Antibody mutations against a Lactobacillaceae metal uptake regulator

The binder, an antibody Fv, covers a largely helical surface of a Lactobacillaceae metal uptake regulator, along with neighbouring loops and strands. Every structure here is modelled, so read each effect on binding as computed rather than measured.

Target: MSESIATALQTLKQANYRITKQRRHLLALLAAQSEHYIDITTLDDQMRQAFAGVSHNTIYRNLAEFAALGLVEITRRSNGQAVKFRCERPHHHHFICQTCGRVLEIQMPKWDPSYYEQQLPGAKITGHNFELYGQCPKCANRQKS

Starting design: VH: QVQLQESGPGLVKPSETLSLTCTVSGFSISLDFKHWVRQAPGKGLEWLGVIIGRYIFFYNTPFTSRLTISVDTSKNQFSLKLSSVTAADTAVYYCAREDDDAMYHWGQGTLVTVSS VL: EIVLTQSPDFQSVTPKEKVTITCRASQSVDKYLHWYQQKPDQSPKLLIKHASTLESGIPSRFSGSGSGTDFTLTINSLEAEDAATYYCQQNYSYPVTFGQGTKLEIK

A model of the two together, with the target as the first chain:
Amino acid sequence: MSESIATALQTLKQANYRITKQRRHLLALLAAQSEHYIDITTLDDQMRQAFAGVSHNTIYRNLAEFAALGLVEITRRSNGQAVKFRCERPHHHHFICQTCGRVLEIQMPKWDPSYYEQQLPGAKITGHNFELYGQCPKCANRQKS
Amino acid sequence: QVQLQESGPGLVKPSETLSLTCTVSGFSISLDFKHWVRQAPGKGLEWLGVIIGRYIFFYNTPFTSRLTISVDTSKNQFSLKLSSVTAADTAVYYCAREDDDAMYHWGQGTLVTVSS
Amino acid sequence: EIVLTQSPDFQSVTPKEKVTITCRASQSVDKYLHWYQQKPDQSPKLLIKHASTLESGIPSRFSGSGSGTDFTLTINSLEAEDAATYYCQQNYSYPVTFGQGTKLEIK
């Protein structure tokens, strides 16, 4: 059991969700593939293979709950929807090529939560996402030529 | 009590975009299964699509290129946009919300007529 | 896509008779089959969820049975207010589908 699964389970407990067999297994599937976005219907198929009679409603309700808690990130693609496990603490910083779909890691410049907390008196910032979109060097060079 | 009410223009010109809003009172919709269903005059119920929570959506196959369902949790509303309409899109449009896996809560329906 | 086929499409019935409406799914929907009643110019109304669970406030003359692919809605002693169109619906799998409807009229 990875440390990221244990963290995700704690997040669910703190939000007053029961740790059902379906929720635990769905987290395990997500964690096993945590480096990539996974087609949402692939997760659906894997869950139905593991639990006879589980409905699509149960699977997608759990995914919506996970997304609301920040445990997964859901993105749209040309052929459907994909989901990625977010085990990051505290932050994810990515560049996404809109031409080829390549995901490259980047470093965000100095990030100061106090700057934003001053704009929101009494707020407590617990994390952020930073994503850039455009063309990767390979795709951009191809269009130059 | 949970109540749903559709609102939007009742007449839309061909090739334009049909736009409807469902306002929900009595319950937060932020995690719910929120559906749009329509019924052409004298015909059966036709499922259009669902938005689940804020991020997960499924559209019925004939509508995948024309349909957008969105949610505004701050207003407790969800919306339908159907682009490039024709007379075949003339129907009563219902919004619905699931309770325990079934569509228990329905709006009253609103007739949208596509005509020049 | 799971196709739901209802039978009959239409039936004219005498009050007090027993009415049976069937819904056949093209593949298993387990128990995720629901029944709705729609009266003229009204929204659909949920009658039965999960094949056999009668919704609160629905008269006990309505009942549902079945699982998998074959489902039945029964009205044991038809009342005049039961004249309506009845739909089955599955949400075991997306897209959600409805049966084509069964219209009941009173003789």
């Amino acid at each position: 059991m990875s440390e990221s699964i244990a963290t995700a389970l704690q997040t669910l407990k703190q939000a007053n969700y029961r740790i059902t067999k379906q929720r635990r297994h769905l987290l395990a599937l997500l964690a096993a593939q945590s480096e990539h976005y996974i087609d949402i219907t692939t997760l659906d198929d894997q869950m139905r293979q593991a639990f006879a009679g589980v409905s699509h409603n149960t699977i997608y309700r759990n995914l919506a709950e996970f997304a609301a808690l920040g445990l997964v990130e859901i993105t749209r693609r040309s052929n459907g929807q994909a989901v990625k496990f977010r085990c990051e603490r505290p932050h994810h910083h990515h560049f996404i090529c809109q031409t080829c779909g390549r995901v490259l890691e980047i470093q965000m410049p100095k990030w100061d939560p106090s700057y934003y907390e001053q704009q929101l008196p009494g707020a407590k910032i617990t994390g952020h996402n930073f994503e850039l979109y455009g063309q990767c060097p390979k795709c951009a060079n191809r269009q130059k030529s | 009590q949970v109540q749903l009410q559709e609102s939007g223009p009742g007449l839309v010109k061909p090739s334009e975009t049909l736009s409807l809003t469902c306002t929900v009172s009595g319950f937060s919709i932020s995690l719910d299964f929120k559906h749009w269903v329509r019924q052409a005059p004298g015909k059966g119920l036709e499922w259009l699509g669902v938005i689940i929570g804020r991020y997960i959506f499924f559209y019925n196959t004939p509508f995948t290129s024309r349909l957008t369902i969105s949610v505004d949790t701050s207003k407790n509303q969800f919306s339908l946009k159907l682009s490039s309409v024709t007379a075949a899109d003339t129907a009563v449009y219902y919004c619905a919300r699931e309770d325990d896996d079934a569509m228990y809560h329905w709006g009253q329906g609103t007739l949208v007529t596509v005509s020049s | 896509e799971i196709v739901l086929t209802q039978s009959p499409d239409f039936q004219s019935v005498t009050p007090k008779e027993k009415v049976t409406i069937t819904c056949r799914a093209s593949q298993s929907v387990d128990k995720y089959l629901h029944w709705y009643q729609q009266k003229p110019d009204q929204s659909p109304k949920l009658l039965i969820k999960h094949a056999s669970t009668l919704e609160s406030g629905i008269p006990s003359r309505f009942s549902g049975s079945g699982s998998g692919t074959d489902f039945t809605l029964t009205i044991n002693s038809l009342e005049a207010e039961d004249a309506a169109t009845y739909y089955c619906q599955q949400n075991y799998s997306y897209p959600v589908t409805f049966g084509q409807g069964t219209k009941l009229e009173i003789k």

H: and L: mark the binder's heavy and light chains, and unprefixed residues are the target's. Numbering is sequential along each chain. Each trial is compared with the baseline, the best design so far.

1. Would I regret ordering H:F57D, L:Y32F and L:Y92N? Prediction: No, binding improves. In CDR-H2, H:D57 replaces packing against R76 with a salt bridge. In CDR-L3, L:N92 adds hydrogen bonds to R48, while L:F32 in CDR-L1 still rests on S55. Polar partners for both arginines plausibly explain the gain. All three mutations enter the baseline.

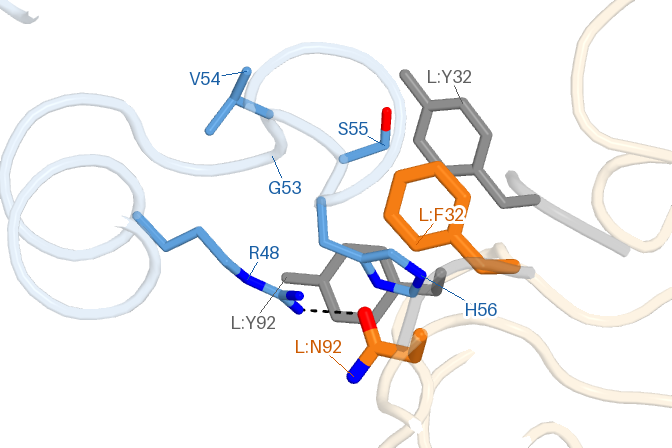
L:Y92N and L:Y32F near R48, S55 and H56, with old side chains gray, new ones orange and target residues blue. Only one of the repeated predictions is pictured each time, with dashes for its possible hydrogen bonds; only those that persist from model to model count as bonds in the text.

2. Do H:F33H, H:I56Y, H:D57T and L:F32T do anything to binding? Prediction: Yes, they weaken it sharply. The variant cannot be placed reliably, so its contacts are unknown. Tyrosine may crowd the hydrophobic patch that H:I56 occupies (I40, Y60, L63, A64, I74), and threonine cannot form the R76 salt bridge. The baseline stands.

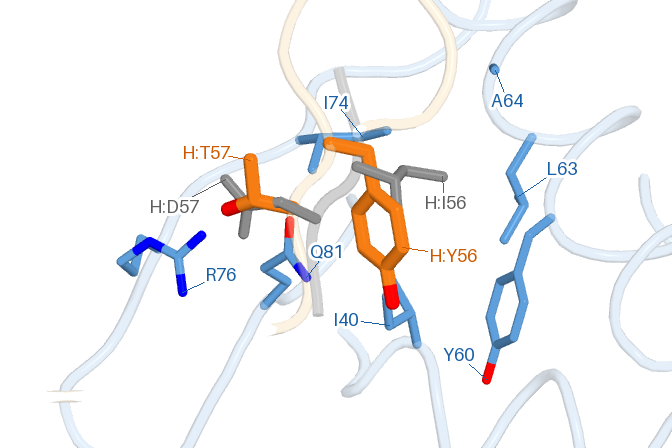
H:I56Y and H:D57T laid onto the baseline pose near Y60, I74 and R76.

3. Verdict on H:L31Y, H:I56V, L:F32D and L:S93M? Prediction: Strongly detrimental. No dependable pose emerges. Valine may underfill the patch around I74, while tyrosine beside A64 and E65, or a charge beside S55, could disturb packing. None is kept.

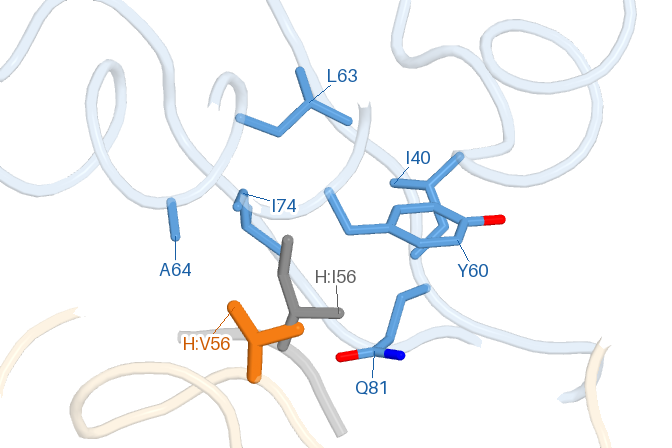
H:I56V laid onto the baseline pose near I40, L63 and I74.

4. Quick check on H:F33L with H:I52L: gain, loss or wash? Prediction: Loss. In CDR-H1, H:F33 spans N57, Y60 and R61, whereas leucine reaches only N57. H:L52 extends from Y60 to R61 and A64, but apparently cannot make up for the missing ring. Both are dropped.

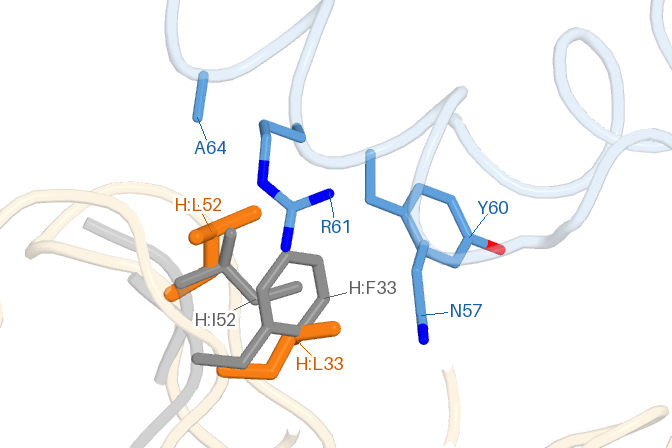
H:I52L and H:F33L beside N57, Y60, R61 and A64.

5. Are H:L31I, H:F58W, L:F32H and L:Y94F likely to reinforce the interaction? Prediction: No, it stays about the same. H:I31 keeps A64 and E65, H:W58 keeps Y60, L:H32 keeps S55, and L:F94 touches H56 as well as Y60. Swapping ring for ring and one aliphatic group for another seems to preserve the fit. The baseline is unchanged.

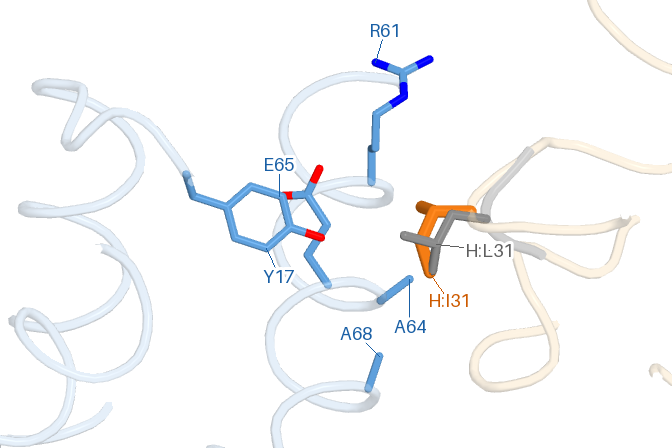
H:L31I beside A64 and E65.

6. True or false: H:I52L with H:D57Y would boost affinity? Prediction: False; affinity stays roughly level. H:L52 adds contact with A64, and H:Y57 trades the salt bridge for packing against R76, keeping the backbone hydrogen bond to Q81. The extra packing may offset the lost charge pair. Neither is adopted here.

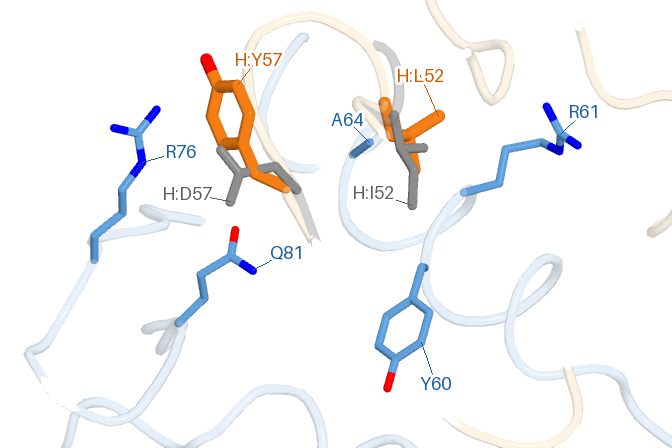
H:I52L and H:D57Y with Y60, A64, R76 and Q81.

7. Would I regret ordering H:I52L, H:R54K, H:E98L and L:D30K? Prediction: No, binding improves. H:L52 again reaches A64. In CDR-H3, H:L98 lies against N57 where glutamate made a hydrogen bond, and H:D100 gains a backbone hydrogen bond to R61. H:K54 makes no lasting contact, and L:K30 sits near the like-charged R48, so the contacts explain the gain only partly. All four join the baseline.

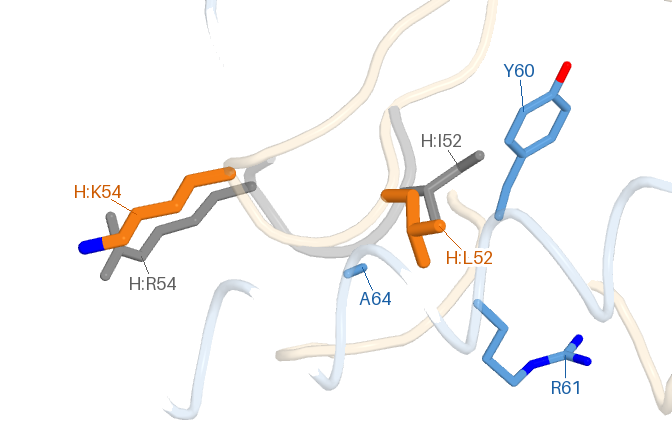
H:I52L and H:R54K with Y60, R61 and A64.

8. Do H:Y55I, H:I56L, H:D57Y and H:F58T affect binding at all? Prediction: Yes, they weaken it greatly. In CDR-H2, H:Y55 covers A64, A67 and A68, but isoleucine shifts to I74 and R76. Threonine gives up the packing of H:F58 against I40 and Y60. Losing both rings probably outweighs the new contacts of H:L56 with L63 and A64. The baseline holds.

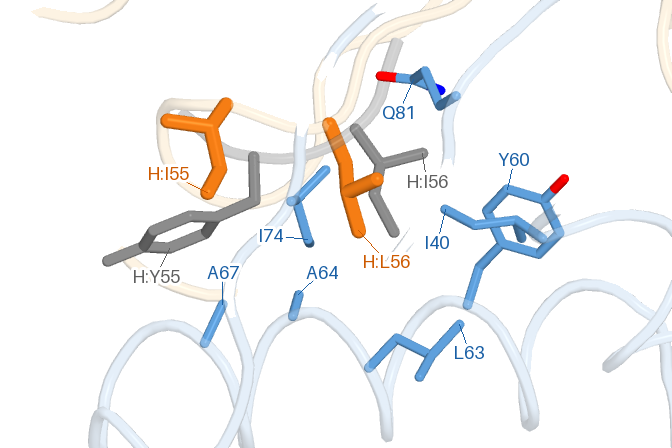
H:I56L and H:Y55I near L63, A64, A67 and I74.

9. Verdict on H:D57I with L:N92L? Prediction: Detrimental. H:I57 touches R76 without a salt bridge, and L:L92 loses the hydrogen bonds to R48. Backbone bonds to Q81 and H56 survive, suggesting that the cost lies in stripping both arginines of their polar partners. Neither is kept.

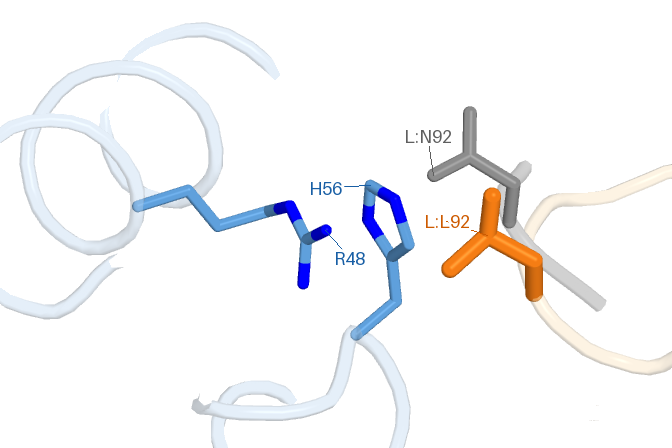
L:N92L beside R48 and H56.

10. Quick check on H:Y55F with L:N91L: gain, loss or wash? Prediction: Loss. H:F55 covers the same alanines without the hydroxyl, while L:L91 exchanges a backbone hydrogen bond to H56 for packing against N57. That lost bond may matter, though the hydroxyl cannot be ruled out. The baseline stays.

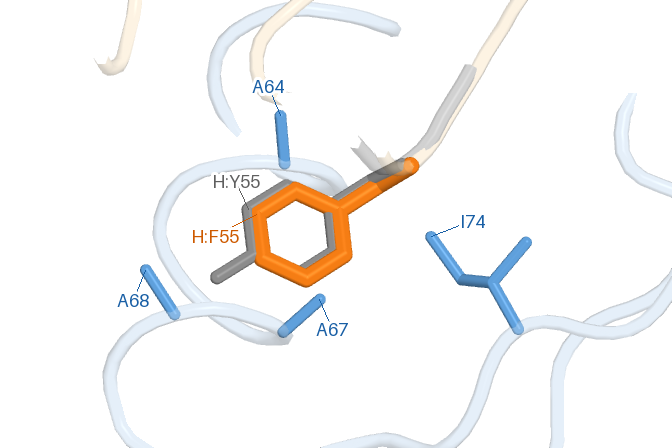
H:Y55F beside A64, A67 and A68.

11. Are H:Y55K and H:D100Y likely to reinforce the interaction? Prediction: No, it is badly undermined. H:K55 leaves the alanines for I74, while H:Y100 retains the backbone bond to R61. A flexible, charged side chain is probably a poor substitute for a ring on that nonpolar helix face. Both are discarded.

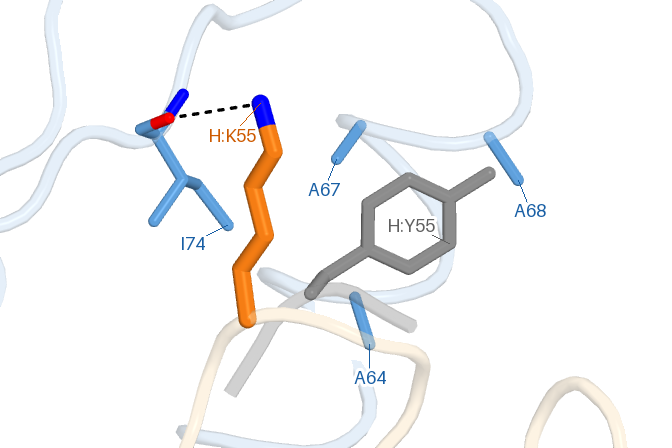
H:Y55K near A64, A67, A68 and I74.

12. True or false: H:L52Y, H:I56H and L:N92W would raise affinity? Prediction: False; affinity falls steeply. The modelled pose is too uncertain to read. Rings may fit poorly where H:L52 and H:I56 meet Y60, and tryptophan may disrupt the bonds from L:N92 to R48. None carries forward.

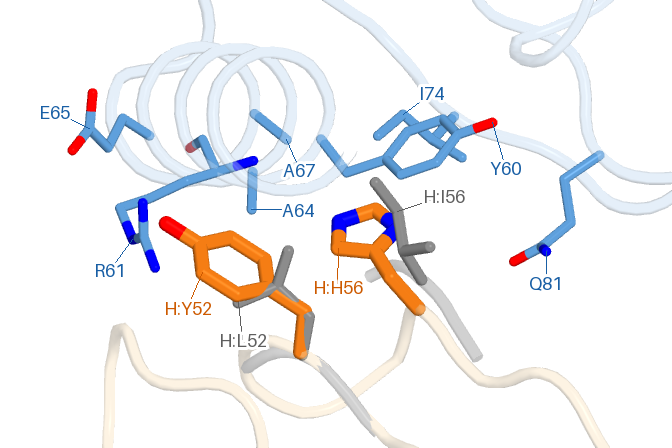
H:I56H and H:L52Y laid onto the baseline pose near Y60, A64 and I74.

13. Would I regret ordering H:Y55D, H:D100E and L:F32W? Prediction: Probably; binding gets worse. H:D55 abandons the alanines for I74, and H:E100 loses the backbone bond to R61. L:W32 spreads from V54 and S55 onto G53, seemingly too little to compensate. The baseline remains.

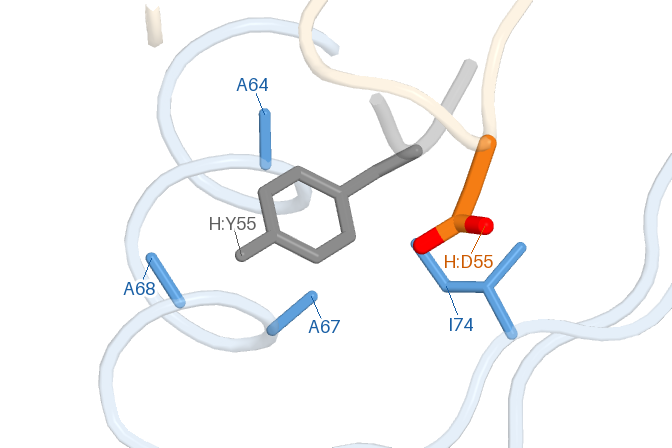
H:Y55D near A64, A67, A68 and I74.

14. Do H:F33L, H:Y55Q, H:D57N and L:F32L change binding? Prediction: Yes, they weaken it severely. The new contacts cannot be trusted, but the mutations remove the rings facing Y60, the alanines and S55, plus the charge facing R76. These losses plausibly add up, and the set is dropped.

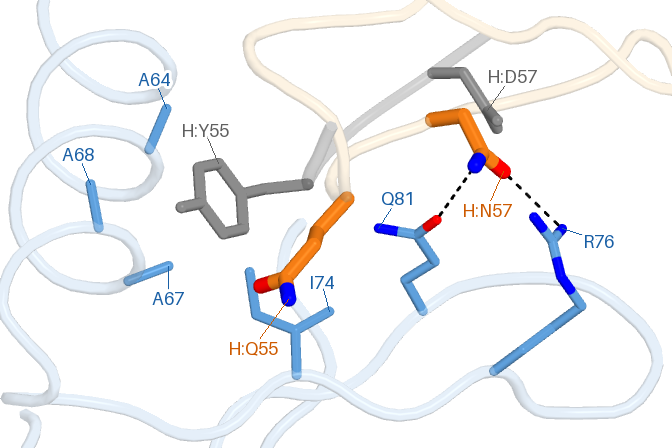
H:Y55Q and H:D57N with A64, A67, A68 and R76.

15. Verdict on H:D57E with L:S93K? Prediction: Beneficial. H:E57 keeps the R76 salt bridge and Q81 backbone bond, and its longer side chain also lies against R76. L:K93 only grazes R48 and H56, though nearby L:N91 gains packing and a further hydrogen bond with H56. Either site could supply the gain. Both mutations enter the baseline.

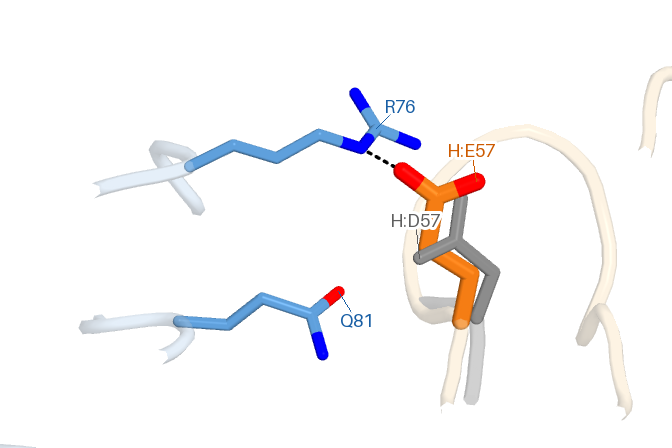
H:D57E beside R76 and Q81.

16. Quick check on H:K34L with L:N91D: gain, loss or wash? Prediction: Wash. Neither H:K34 nor its replacement in CDR-H1 steadily engages the target. L:D91 keeps the H56 contacts and adds a hydrogen bond to N57, to no clear benefit. Neither is adopted.

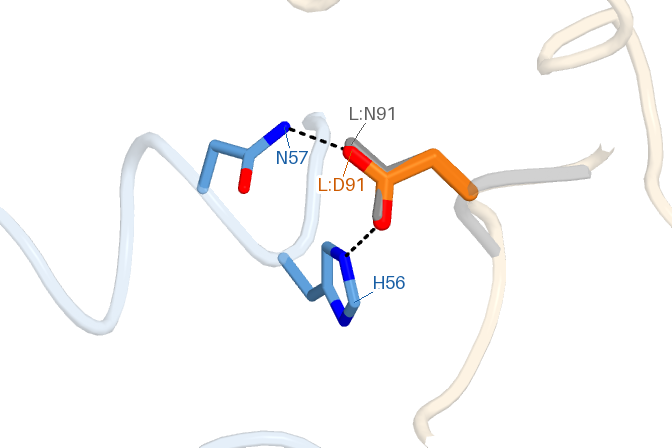
L:N91D beside H56 and N57.

The best design comes from trial 15 and is predicted to bind far better than the start, with a confidently modelled interface. It carries H:I52L, H:R54K, H:F57E, H:E98L, L:D30K, L:Y32F, L:Y92N and L:S93K.

Final design: VH: QVQLQESGPGLVKPSETLSLTCTVSGFSISLDFKHWVRQAPGKGLEWLGVILGKYIEFYNTPFTSRLTISVDTSKNQFSLKLSSVTAADTAVYYCARLDDDAMYHWGQGTLVTVSS VL: EIVLTQSPDFQSVTPKEKVTITCRASQSVKKFLHWYQQKPDQSPKLLIKHASTLESGIPSRFSGSGSGTDFTLTINSLEAEDAATYYCQQNNKYPVTFGQGTKLEIK

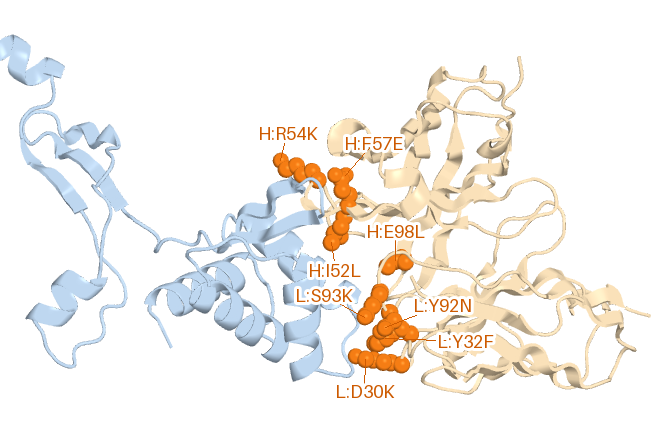
The final complex, with the target pale blue, the binder pale orange and side chains that differ from the start as orange spheres.

What does this target want from a binder? Every trial combines mutations, so preferences at single positions are inferences. The predictions favor a hydrophobic centre: aromatic H:F33 and H:F58 around Y60, aliphatic H:L52 and H:I56 beside them, and H:Y55 across A64, A67 and A68. Around it they favor polar partners: H:E57 for R76, L:N92 for R48, and asparagine or aspartate at L:91 for H56. Tyrosine at H:57 and tryptophan at H:58 appear tolerable.

The predictions argue against aliphatic side chains at those polar positions, and against replacing H:F33, H:Y55 or H:I56, since every trial that alters one of these three fares worse.